Side chains at the interface of a minibinder and a CheY-like protein

A lone histidine sat among the leucines, alanines and acidic residues of the site, offering a ring that could both pack and form hydrogen bonds. It belonged to our target, a CheY-like chemotaxis protein from Nocardioides, and facing it was a minibinder of 90 residues. Every structure and binding outcome here came from computation, and none was measured.

The target sequence: MGRSAVLVVDDDDDFRALVRLHLVASGFEVEEADSGEGALELVETSPPALVLSDLRMGGMDGAEVRERLARSHPDLPVFVWSALPTRAPSVMRKGLQALESVIAEHRETLLAQRSAQRSAQSSAQHSRRADTA

The starting binder: HLSEEEQIELLEFALMNDFTEAQVRRAIDLIVENIEPEVSPQDLLVEAFARARAALQAAGPSDREMERFERNSFTAIRIIREVERRLAAQ

Modelled complex:
Amino acid sequence: MGRSAVLVVDDDDDFRALVRLHLVASGFEVEEADSGEGALELVETSPPALVLSDLRMGGMDGAEVRERLARSHPDLPVFVWSALPTRAPSVMRKGLQALESVIAEHRETLLAQRSAQRSAQSSAQHSRRADTA
Amino acid sequence: HLSEEEQIELLEFALMNDFTEAQVRRAIDLIVENIEPEVSPQDLLVEAFARARAALQAAGPSDREMERFERNSFTAIRIIREVERRLAAQ
């Protein structure tokens, strides 16, 4: 179950915890970073299935995170959102409705990936017991 | 004596209703006093949240009810963080 992670990037500990709670309750595994720099390090060591980043953080902001990941990991979806109104392109308004939209859009992708993974594991695992939590 | 189910129900109630600070402190005490060692406070919260969210979605909530749920979600997170802090101090 545990390889399809969402990386949540937000320097607001309370809002990051709310987003984590919502994602875990929706069946996702979640990794967290409290900075753009930390997010880039985590993507390199533990690549997630998607990234959801606050736009405004101290240090590297979410737009820069998205730009760097678009170059290094072009197939990795990166969503940027903001509590404040913005005219910046491709930035969502922070809130549970936007989060629900991200979840709905990517649940089908995750289910398709898990079906493919299960098929590969089933053919390799005819004689073993599952030992993942 | 609060069972695990009753602890989840307490958190669900906190998600659906505005708690005063006194009620927050009492909820923290009740969970700390009753939680089994192998149970993660975060797991209680995830279950309570899933139940409250499902009930709210089924009812077709107004904007006001969604705002209250978001506010109460921060309160529930605060309760569980304090439970975690107090358990770690034991």

The binder's third helix brought L45, V46, F49 and R53 against target L21, H22, V24 and A25. Its fourth helix brought F69, E70, F74, I77 and R81 to the target stretch from D13 to L21 and to target L96. Each variant was made from, and compared with, the best design so far, which I'll call the reference.

Introduced into the starting binder, R81F produced a large loss in predicted binding. The arginine had formed a salt bridge with target D14 and a hydrogen bond to the backbone of D13. Phenylalanine could offer neither to this acidic patch, which probably explained the loss, and the variant could not be placed reliably on the target.

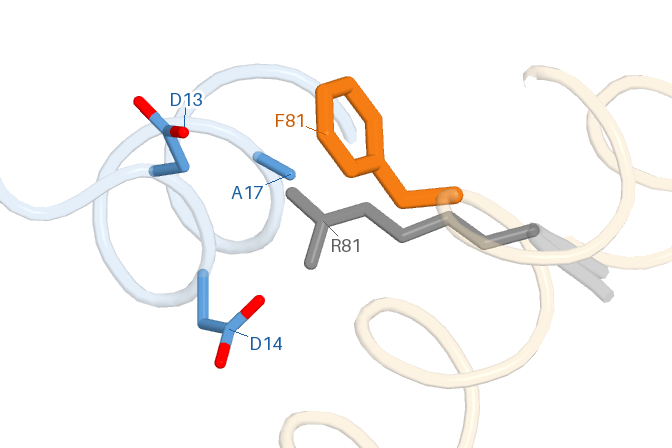
R81F beside target D13, D14 and A17, with the old side chain in gray, the new one in orange and target residues in blue. Here and below, any dashes link polar atoms that lie close in one sampled model; only those that persist from model to model count as bonds in the text.

With R53D introduced, the predicted affinity fell. Binder R53 had rested against target H22 and paired with the charge of E100. The new pose was uncertain, but a short, negative aspartate would plausibly reach the histidine poorly and be repelled by the glutamate.

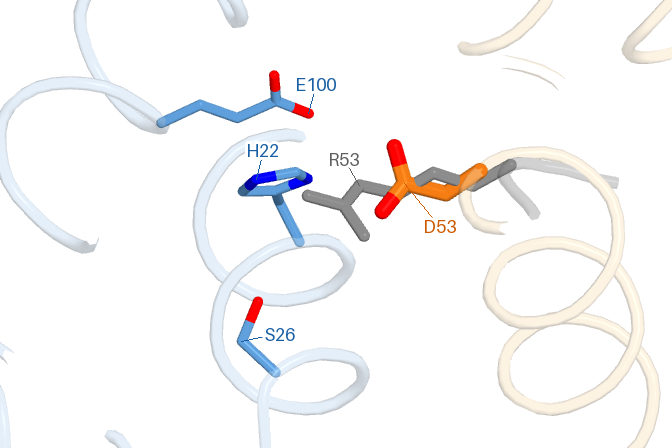
R53D with target H22, S26 and E100.

Next came I77M, which was computed to bind far more weakly than the reference. The isoleucine had nestled among target A17, L18 and L21, and with methionine no dependable pose emerged. Both side chains are hydrophobic, so the compact, branched shape of isoleucine seemed to matter too.

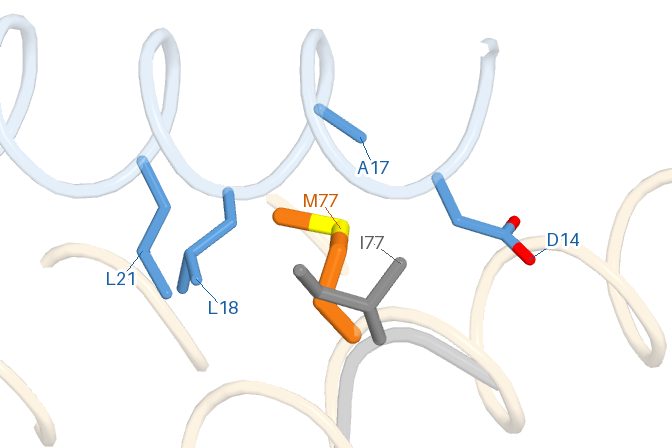
I77M with target D14, A17, L18 and L21.

The binder was then altered by I77Y, and its modelled grip loosened greatly. Again the complex was uncertain. A rigid ring with a polar tip was probably a poor match for the small nonpolar patch that isoleucine had covered.

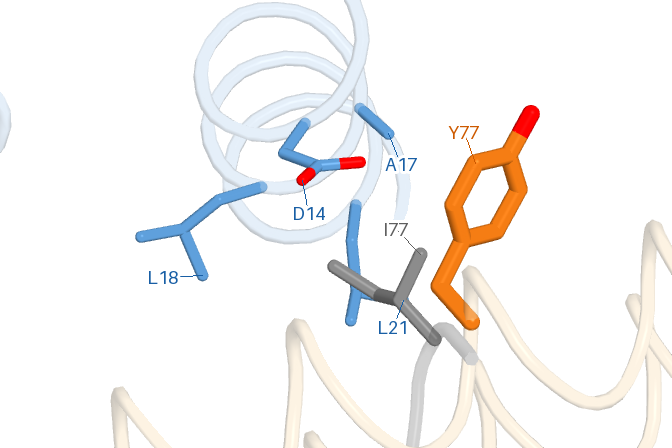
I77Y laid onto the reference pose, with target D14, A17, L18 and L21.

Placed in the reference, R53Y brought a large gain in predicted binding. Tyrosine gave up the salt bridge to target E100 but stayed against H22, while binder E70 gained packing against target L96 and a hydrogen bond to its backbone. An aromatic ring may have suited the histidine better than either charged residue, and may have helped the neighboring helix settle. This variant became the reference.

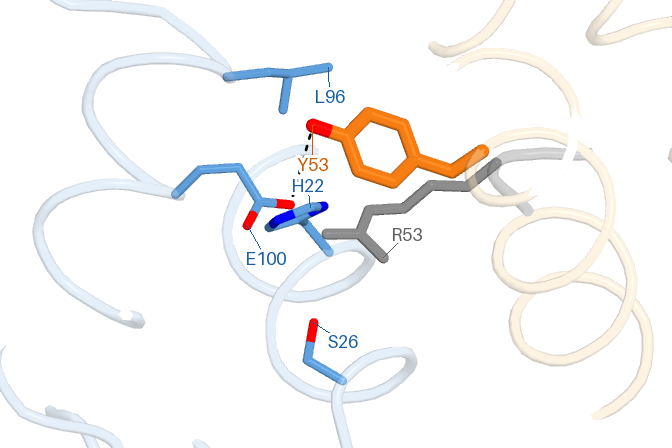
R53Y with target H22, S26, L96 and E100.

With E70Q introduced, the computed affinity held about steady. Glutamine lost the hydrogen bond to the backbone of target L96, but lay against F15 and L18 as well as L96. The exchange appeared roughly even, suggesting that the negative charge was dispensable. The reference kept its glutamate.

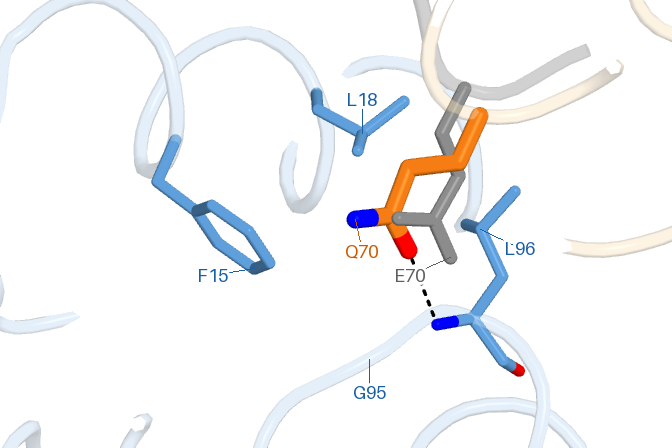
E70Q with target F15, L18, G95 and L96.

Set against the reference, R81H was predicted to be weaker. Histidine made no lasting contact with the target, so the salt bridge to D14 and the hydrogen bond to the D13 backbone were gone. Like phenylalanine, it presumably lacked the reach and dependable positive charge of arginine.

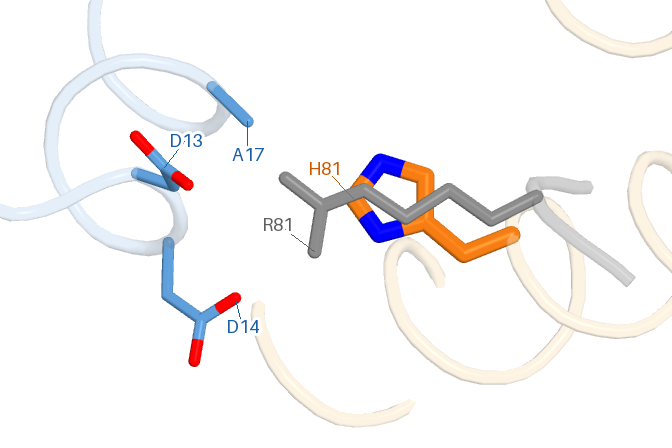
R81H with target D13, D14 and A17.

The mutation F69L loosened the binder's modelled grip sharply. Phenylalanine had leaned on target L96, whereas leucine found no stable partner. Over on the third helix, binder V46 also lost touch with target V24 and A25, which suggested that the ring helped seat the binder as a whole.

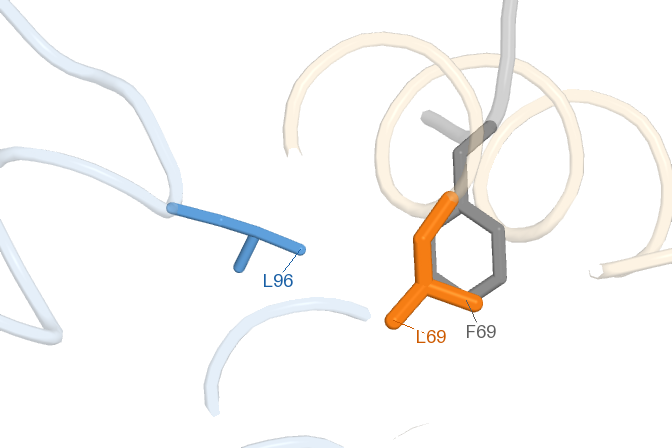
F69L with target L96.

At the same position, F69V produced a large loss in predicted binding. This variant had no trustworthy pose to inspect. Valine, shorter still than leucine, probably could not span the distance to target L96.

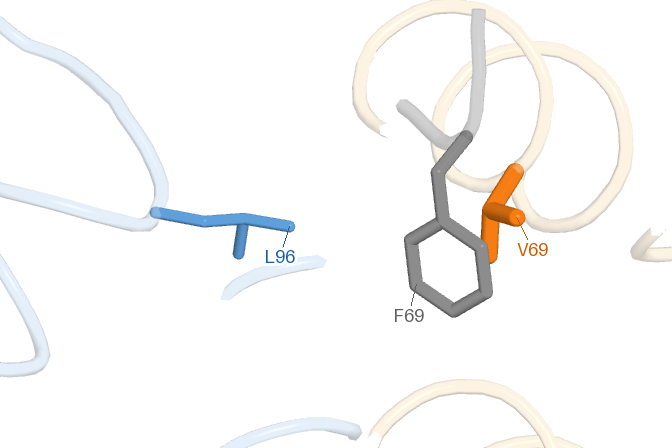
F69V laid onto the reference pose, with target L96.

With E70F in place, the expected affinity fell steeply. The ring touched target F15, L18 and L96, just as glutamine had, and likewise lacked the backbone hydrogen bond. The contacts therefore did not explain the difference between those variants. Perhaps the position needed a slimmer, flexible, polar side chain.

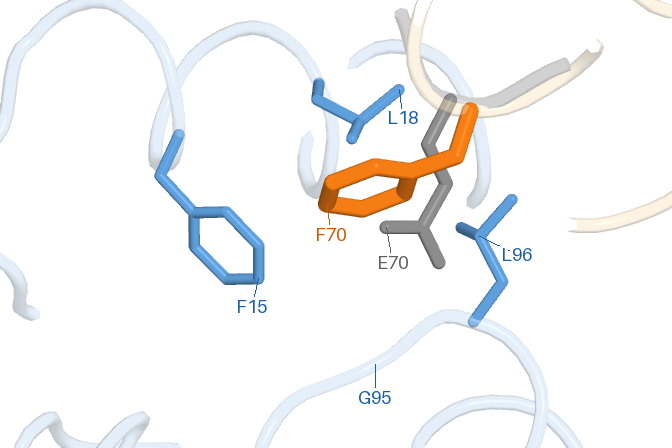
E70F with target F15, L18, G95 and L96.

Compared with the reference, L45P was far weaker in the prediction. Binder L45 had lain against target L21, and the proline variant could not be positioned with confidence. Proline lacks the backbone hydrogen donor that a helix uses, so it may have disturbed the third helix besides removing a hydrophobic contact.

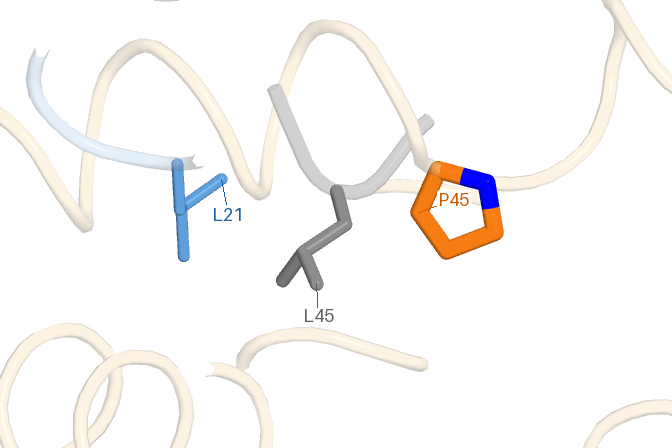
L45P laid onto the reference pose, with target L21.

When the binder was altered by F74K, its computed hold slackened. Phenylalanine had covered target D14, F15 and L18, while lysine only grazed F15 and L18. You might have expected lysine to pair with D14, but no such salt bridge appeared to offset the lost packing.

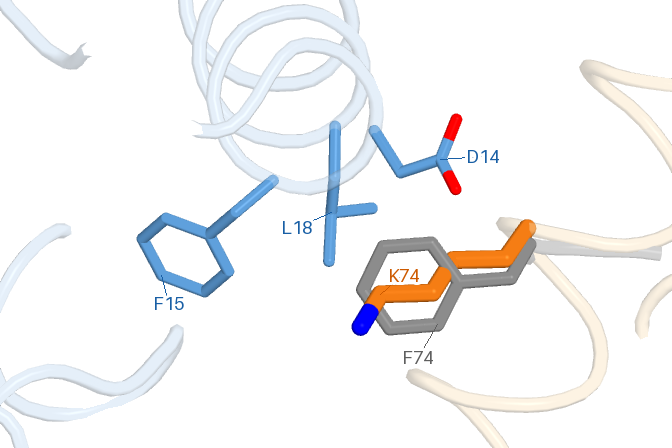
F74K with target D14, F15 and L18.

Introduced into the reference, F49L caused a large drop in predicted binding. The binder's ring had spanned target L21, H22 and A25, and with leucine the placement became unreliable. The smaller side chain kept the hydrophobic character but probably lacked the broad, flat face needed there.

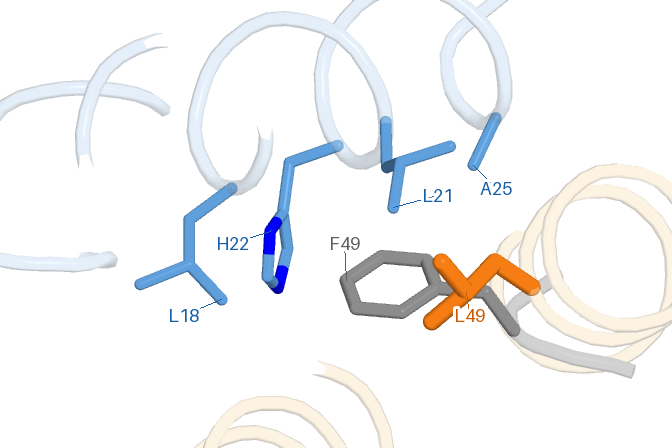
F49L with target L18, L21, H22 and A25.

With I77W introduced, the modelled affinity fell a long way. No convincing pose remained to show why, though tryptophan was likely too bulky for the space that isoleucine had filled beside target A17, L18 and L21.

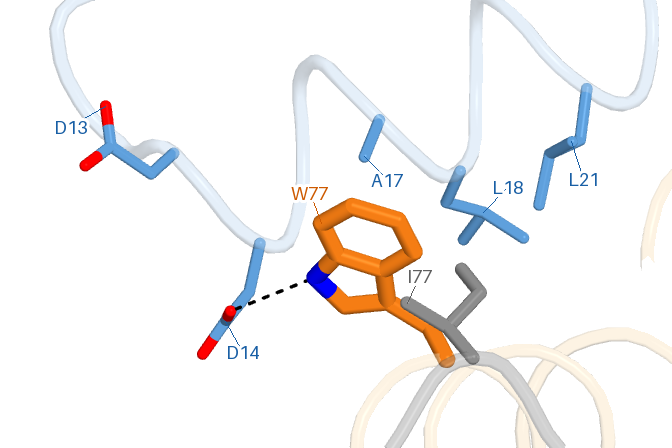
I77W with target D13, D14, A17, L18 and L21.

Against the reference, F49Y was predicted to bind more strongly. Tyrosine preserved the ring's contacts with target L21, H22 and A25 and added a hydrogen bond to H22. That bond, gained without sacrificing packing, was the likely source of the improvement. The mutation was carried forward alongside R53Y in the new reference.

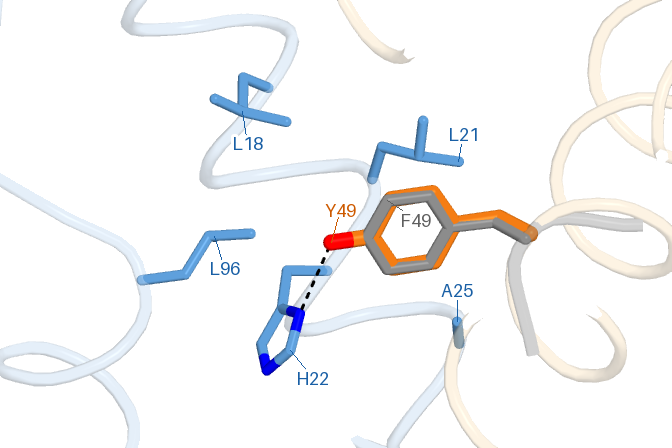
F49Y with target L18, L21, H22, A25 and L96.

The binder was next changed by I77R, which greatly loosened its predicted grip. Arginine touched target A17 but no longer L18 or L21. The binder shifted, and its R81 lost the hydrogen bond to the backbone of target D13. Like the other replacements here, arginine seemed unable to reproduce the fit of isoleucine, and its charge was probably a further burden beside the leucines.

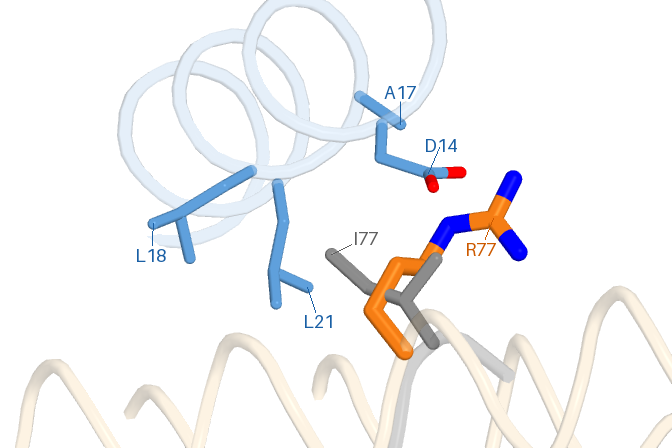
I77R with target D14, A17, L18 and L21.

Made in the reference, R64E produced essentially no net change in predicted binding. Neither side chain at this fourth-helix position kept up any contact with the target, which was presumably why reversing the charge mattered so little. The mutation was not retained.

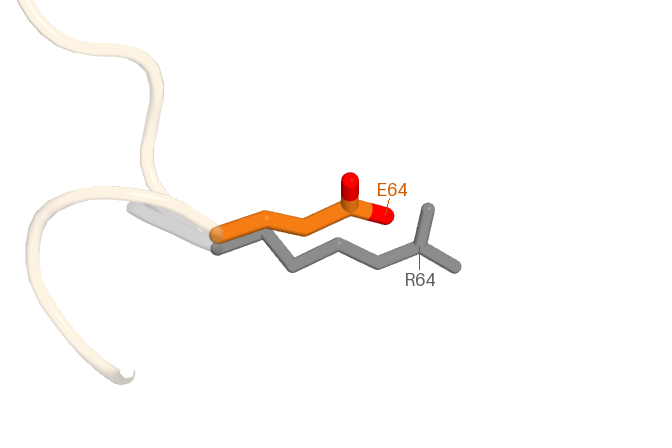
R64E on the binder, with no target residue near enough to be drawn.

The best design overall thus carried R53Y and F49Y, and it was predicted to bind far better than the starting binder, with a confidently modelled interface.

Its sequence: HLSEEEQIELLEFALMNDFTEAQVRRAIDLIVENIEPEVSPQDLLVEAYARAYAALQAAGPSDREMERFERNSFTAIRIIREVERRLAAQ

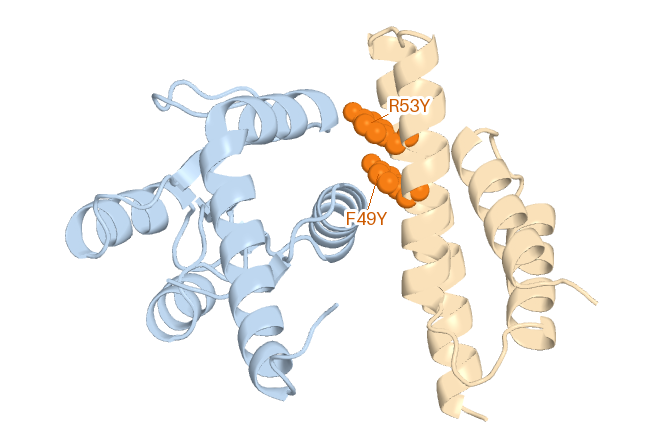
The whole final complex, with the target in pale blue, the binder in pale orange and the side chains from F49Y and R53Y as orange spheres.

So what did this target want from a binder? Around target H22, the predictions favored tyrosines at binder positions 49 and 53, the first hydrogen bonding to the histidine and the second resting against both H22 and E100 in the final complex. Along the hydrophobic face they favored leucine at 45 against target L21, phenylalanine at 74 over target F15 and L18, and compact isoleucine at 77, with binder V46 adding packing nearby. At target L96, which binder M66 also touched, they favored phenylalanine at 69 and either glutamate or glutamine at 70. At target D13 and D14, they favored a long, positive arginine at 81.

The predictions argued against trading the binder's rings at 49 or 69 for smaller aliphatic side chains, against longer or bulkier residues at 77, and against proline at 45. They also disfavored aspartate at 53, phenylalanine at 70, lysine at 74 and a ring in place of the arginine at 81. Hydrophobicity alone seemed insufficient: the favored side chains matched the shape of their patch and put polar groups where the target had partners for them.